Q: What surface does the binder cover on this target, an acetyltransferase or one domain of it?
Target: MGGITMTAVVSNRDKINFHEVADHYHSNKIIFGIKFLKNWALERLASCAPVPSWRAKLHKMRGVNIGENVYIGYDVIFDRIHPEMITVGDYAEIGDRCILSAHSRGSLTTRQAYPRSIAPIKIGRGVSVNPGCIITQGVEIGDNSIIGVGSVVSRNISPNSLALGYPAKVIKKLDGVGELQT
Starting binder, a 63-residue minibinder: DLEAALAFFQSIGYDVTLEADRPITDADRAELFDEVLEAFEYGDPIVLLDGIRINLKFNPDNQ

Here is the predicted structure of the unmutated complex.
């Protein structure tokens, strides 16, 4: 954790004239803009790149913590705002059209009752997330587990398990998993 | 970098204001940065944080 305090500058209680602040940060806005557009382009390319290793690399370049030998399908959404909150373990497979959202929030009229929250998602080693799954913030899926097609995973899944449904629940334990098949 | 983000959004046509009734700390800046990015993504015109208000509304007349 880089707990660096950026500055102790005390702001005035009056309205801050943003125009004057923006002029001071001219070079920083250009750098931000380049990074912003780059992140957008990486997300777009990662969703549809035709070579599987390209998709995984592009998602990793965008900030998703992706291990070795990971397969990422087409049209997978790793949280577009907080990709760094998602970790995918070695040998995992994420099927087409899965959504992994590390944040949630209420709308402008419901936010007081449902404030924004951010919590990490961890996909364990060797996990198979079949196509069309949704994984919500704060979920850990234990190593070598399989998530059935179209499941919504809103709670942790123990290792070596087959889980499916809405919400996903473990329906059986898996034997003979965890070792690479060579 | 909150200020850089707000300046960028202003440069592409957003009306951006920041109003505070108290000093803005570094912790506030970090939280506001995340909230401004979310607001931009969802098209929210306003970000509120305990005495701090950021207006972030696209204005096509700025083109």
């Amino acid at each position: 954790m880089g707990g660096i305090t950026m500055t102790a500058v005390v702001s005035n209680r009056d309205k801050i004239n943003f125009h004057e602040v923006a002029d001071h940060y001219h070079s920083n806005k250009i750098i931000f803009g380049i990074k912003f557009l780059k992140n957008w382009a990486l997300e777009r390319l990662a969703s549809c790149a035709p070579v599987p290793s390209w998709r995984a690399k592009l998602h990793k370049m965008r900030g998703v913590n992706i291990g070795e030998n990971v397969y990422i399908g087409y049209d997978v959404i790793f949280d577009r705002i907080h990709p760094e909150m998602i970790t995918v373990g070695d040998y995992a497979e994420i099927g087409d059209r899965c959504i992994l959202s590390a944040h949630s929030r209420g709308s402008l009229t419901t936010r007081q009752a449902y404030p924004r929250s951010i919590a990490p998602i961890k996909i364990g080693r060797g996990v198979s997330v079949n196509p069309g799954c949704i994984i919500t913030q704060g979920v850990e899926i234990g190593d070598n587990s399989i998530i059935g097609v179209g499941s919504v995973v809103s709670r942790n899944i123990s290792p070596n398990s087959l889980a499916l449904g809405y919400p996903a629940k473990v329906i059986k334990k898996l034997d003979g998993v965890g070792e690479l098949q060579t | 970098d909150l200020e850089a983000a707000l300046a960028f959004f202003q440069s592409i046509g957003y009306d951006v204001t920041l109003e505070a009734d108290r000093p803005i700390t570094d912790a506030d800046r970090a939280e506001l940065f995340d909230e401004v990015l979310e607001a931009f993504e969802y098209g929210d015109p306003i970000v509120l944080l305990d005495g701090i208000r950021i207006n972030l509304k696209f204005n096509p007349d700025n083109q």

A: It covers a helical face bearing the target's F18, F32 and F36, along with loops carrying K15, R80, R105 and R116. All structures and binding outcomes here are computed, with nothing measured in an assay.

Q: Is my colleague right that E3->S + E19->R binds more poorly than the starting design?

A: No, predicted binding is comparable, and the start remains the running best. The binder loses contact with the target's Y25 and its salt bridge to K15. It shifts, however, and its R29 pairs with the target's E20, which may compensate.

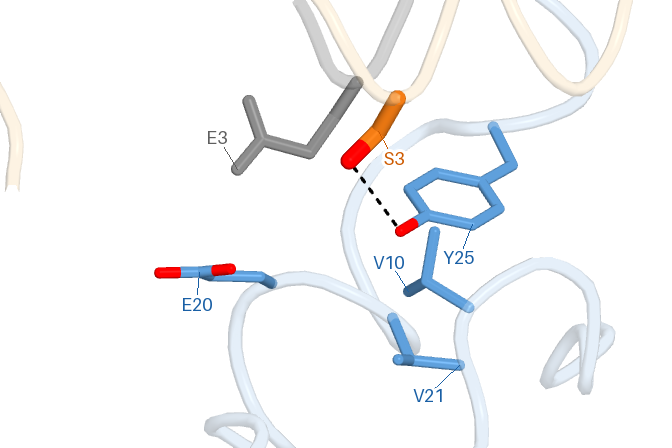
E3->S near the target's V21 and Y25, with the old side chain gray, the new one orange and target residues blue. These views use one predicted model apiece and draw its polar contacts as dashes; the description keeps to bonds found in a majority of the models.

Q: After A4->L + A20->R + P23->S + I46->Y, how well does it bind?

A: Probably less well. Binder A4 lies against the target's N28, while A20 and I46 only graze the target. The variant cannot be placed reliably, so the cause is unclear.

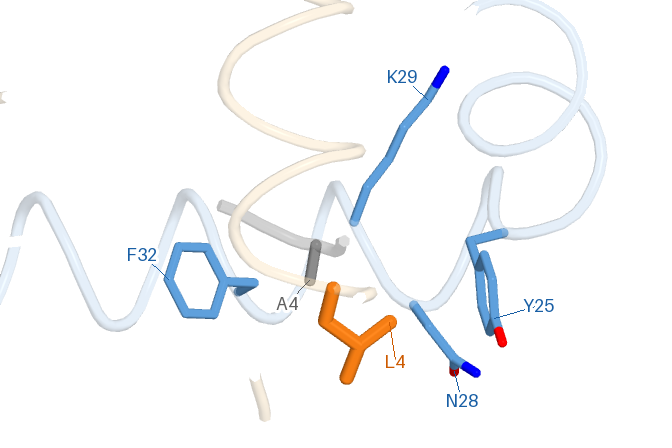
A4->L beside the target's Y25, N28, K29 and F32.

Q: Does L6->I + F8->M reduce affinity?

A: Yes, predicted affinity falls. Binder L6 rests on the target's F18, and F8 covers F32, G33 and F36. No dependable complex emerges, but hydrophobic character alone may not be enough for this pair.

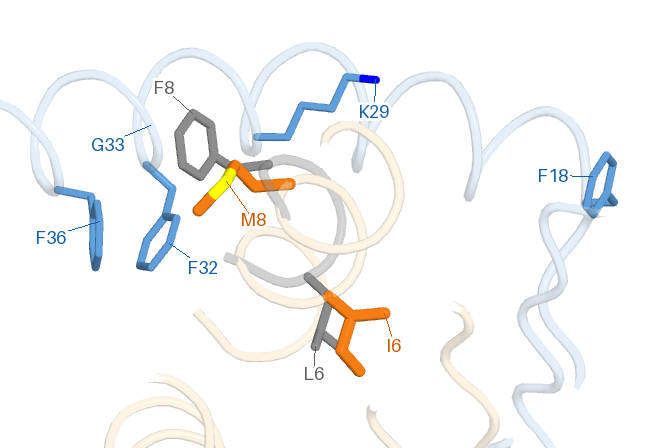
L6->I + F8->M near the target's F18, F32, G33 and F36.

Q: True or false: with A7->V + F9->R, it no longer binds as well as the running best.

A: True, it is predicted to bind less well, with its placement uncertain. Binder A7 touches the target's K29, and F9 meets F32 and F36. Putting a charge against those rings could be costly, though neither substitution is isolated.

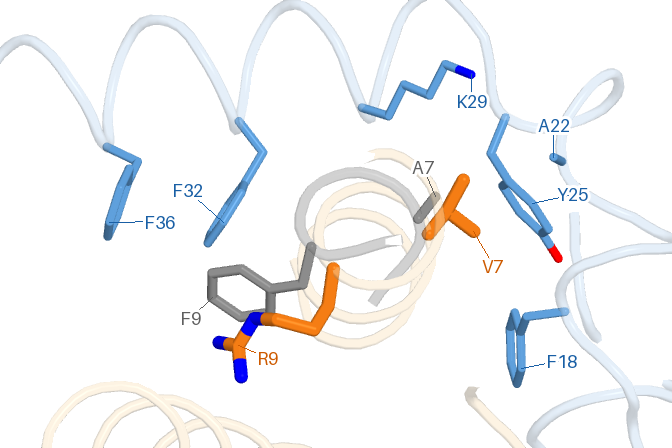
A7->V + F9->R near the target's K29, F32 and F36.

Q: Is L6->F + S11->Q + R22->Q + D44->Y a poorer binder, as my colleague suspects?

A: Yes, far poorer in the prediction, with no trustworthy arrangement. Tyrosine cannot replace binder D44's salt bridges to the target's R105 and R111, a plausible cost, though the contact with F18 is also altered.

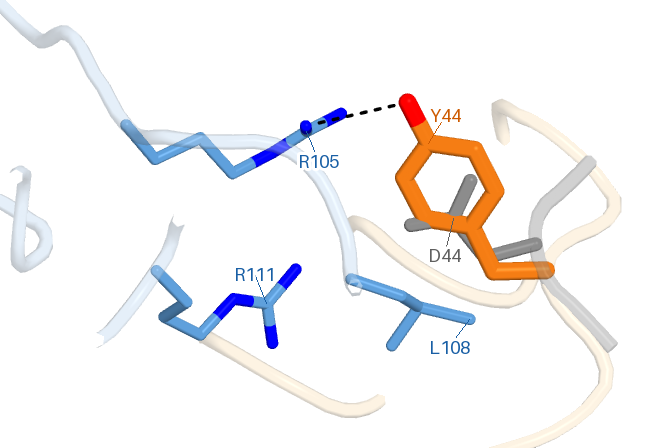
D44->Y beside the target's R105, L108 and R111.

Q: How well does it bind after S11->Y + R22->E + D34->E + E35->M?

A: Probably about as well as before. The binder shifts, with Y11 pressing more fully against the target's K29, E34 keeping contact with H82, and M35 only brushing R116.

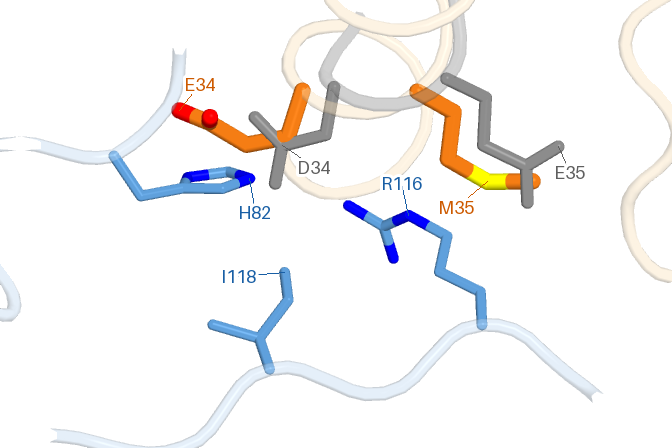
D34->E + E35->M near the target's H82 and R116.

Q: Does D34->S + E35->M lower affinity?

A: No, predicted affinity rises, making this the running best. Binder position 34 trades contact with the target's H82 for a hydrogen bond to R116, and M35 lies along that arginine. Binder E31 also pairs with R116 and V16 gains a backbone bond to F18, although E38 loses its bridge to R105. The previous step also has M35, so serine may matter, but other substitutions cloud that comparison.

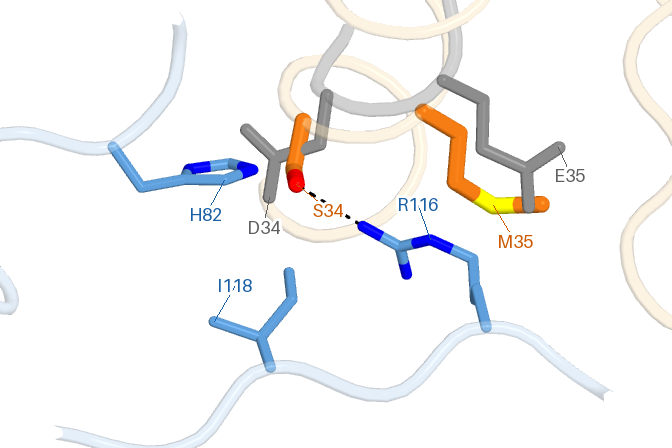
D34->S + E35->M near the target's H82, R116 and I118.

Q: True or false: A5->K + F9->Y binds less well than the running best.

A: True, predicted binding is far weaker, and no reliable complex forms. Binder A5 and F9 both touch the target's F32, which may tolerate added charge or polarity poorly.

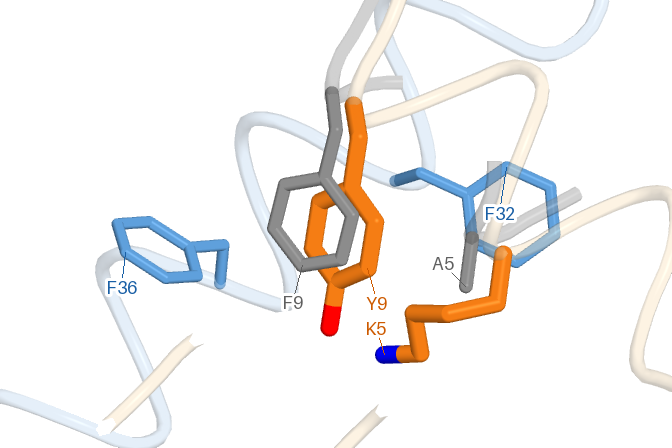
A5->K + F9->Y beside the target's F32 and F36.

Q: My colleague expects E19->M + E41->Q to bind more poorly. Does it?

A: No, modelled binding is comparable, so the running best stands. Salt bridges to the target's K15 and R80 disappear, as does binder L18's backbone bond to I16, while Q41 still touches I81. Those bridges seem dispensable here.

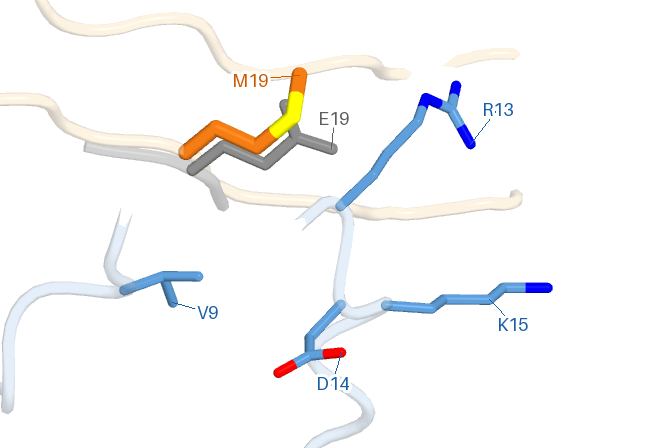
E19->M near the target's R13, D14 and K15.

Q: After A5->L + A7->G + Q10->E + E19->T, how does it bind?

A: Probably less well, and its position is uncertain. The original residues touch the target's F32, K29, F18, H19 and K15. Glycine can destabilize a helix, but no single substitution can be blamed.

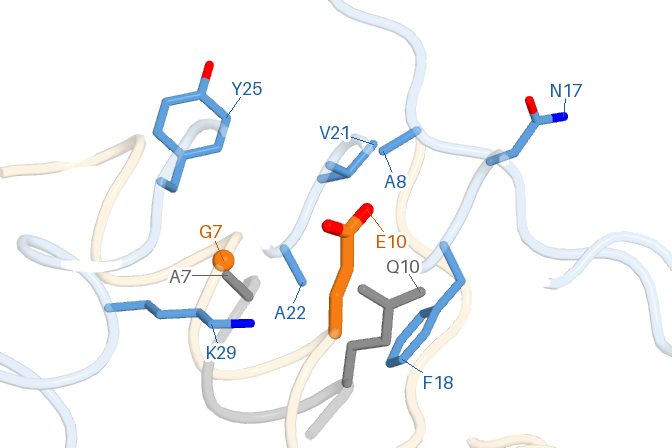
A7->G + Q10->E near the target's F18, A22 and K29.

Q: Does F40->Y reduce affinity?

A: No, predicted affinity is steady, and the substitution is not kept. Either ring meets the target's F36, so the hydroxyl seems tolerated, even though binder V16 loses its backbone bond to F18.

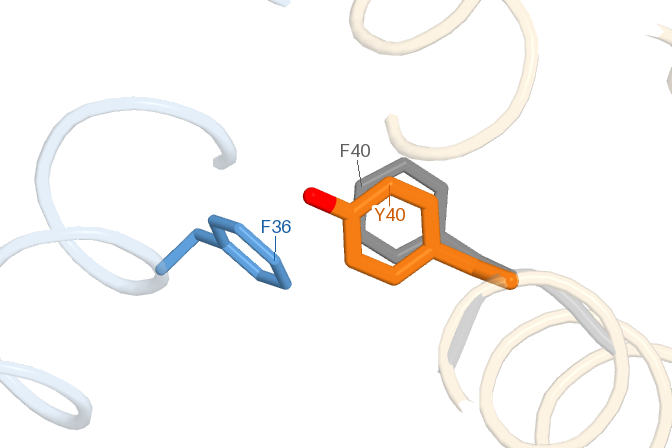
F40->Y beside the target's F36.

Q: True or false: with A7->L, it no longer matches the running best in binding.

A: False; it is predicted to bind better, and becomes the running best. Alanine reaches only the target's K29, whereas leucine also reaches F18, H19 and A22, apparently filling space between them. Binder D1 gains a hydrogen bond to S27 and E3 settles against V21 and A22, while A4 leaves N28.

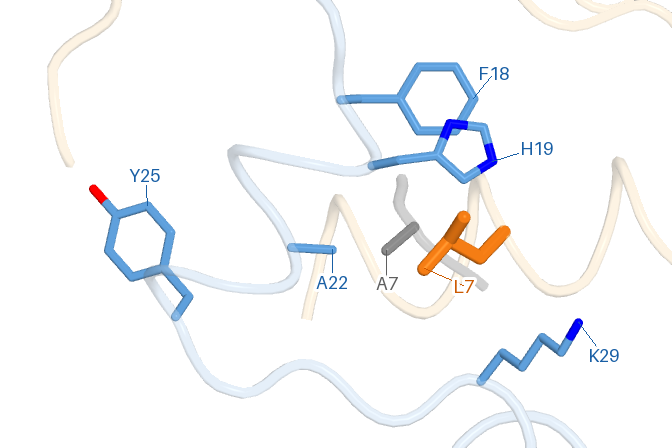
A7->L among the target's F18, H19, A22 and K29.

Q: Is my colleague right that E3->V + A5->V + L7->R + V16->A binds more poorly?

A: Yes, much more poorly by prediction. Binder R7 retains only the K29 contact, placing like charges together, and A16 falls short of the target's F18. The binder shifts and its F9 leaves F32 and F36, so lost hydrophobic packing is a likely cause.

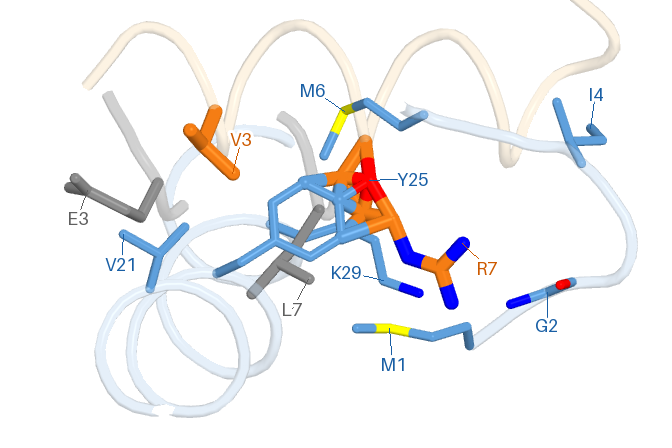
E3->V + L7->R near the target's V21, Y25 and K29.

Q: How well does it bind after Q10->E + Y42->D?

A: Probably better, and this becomes the running best. Binder E10 preserves a hydrogen bond to the target's H19. Position 42 exchanges a hydrogen bond to H103 for a salt bridge to R105, though S34 loses its bond to R116. Acid plausibly suits this arginine-rich patch, but the two substitutions share the result.

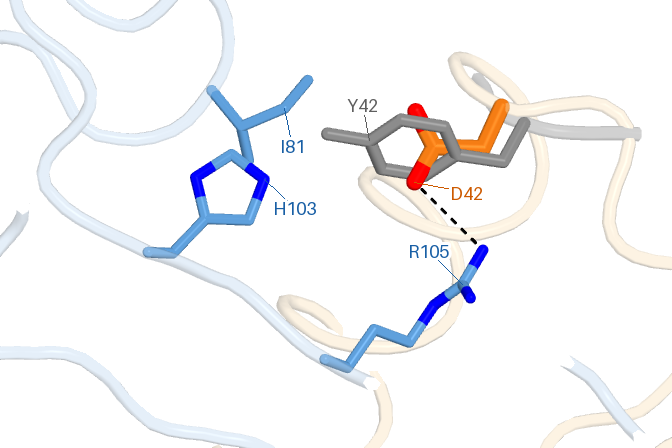
Y42->D near the target's I81, H103 and R105.

Q: Does I24->V + F33->Y + F40->V + E41->D reduce affinity?

A: No, predicted affinity increases, and all are carried forward. Binder Y33 stays against the target's F32, D41 keeps the R80 bridge, V24 grazes I16, and E19 gains contact with K15. V40 gives up F36. These contacts do not clearly explain the gain.

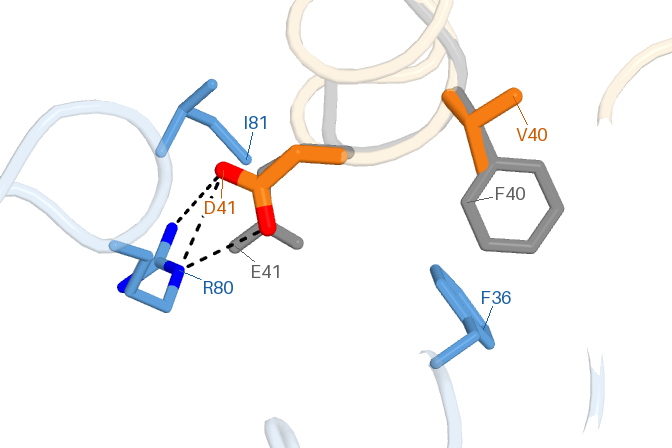
F40->V + E41->D near the target's F36, R80 and I81.

Q: Which design is best overall?

A: This last one, predicted to bind far better than the start through a confidently modelled interface. It carries A7->L + Q10->E + I24->V + F33->Y + D34->S + E35->M + F40->V + E41->D + Y42->D.
Final binder: DLEAALLFFESIGYDVTLEADRPVTDADRAELYSMVLEAVDDGDPIVLLDGIRINLKFNPDNQ

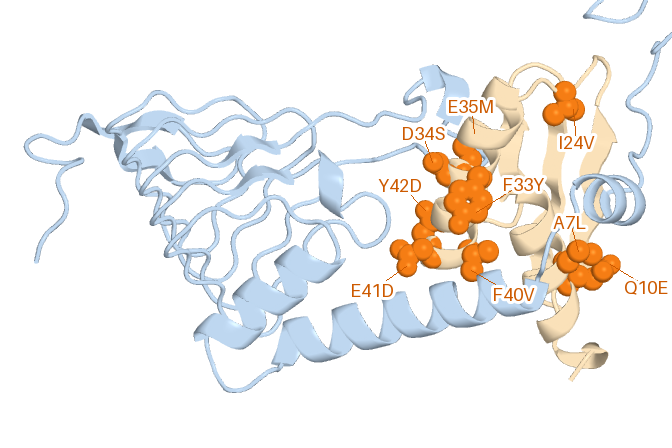
The final complex, with the target pale blue, the binder pale orange and side chains that differ from the start as orange spheres.

Q: What does this target want from a binder?

A: The predictions favor hydrophobic packing on its helical face: binder L6, L7 and V16 against the target's F18, and A5, F8, F9, Y33 and L37 around F32. Leucine at 7 has the clearest support, as its gain comes from a lone substitution.

At the target's arginines they favor acids: binder E31 and E38 by R116, D42 and D44 by R105, and D44 by R111. Backbone bonds from binder L18 and A20 to the target's I16 and D14 complete the grip. Binder positions 19, 40 and 41 seem more forgiving.

They disfavor variants that alter binder positions 5, 6, 8 or 9, put arginine at 7, or remove the acid at 44, although each warning rests on combined substitutions.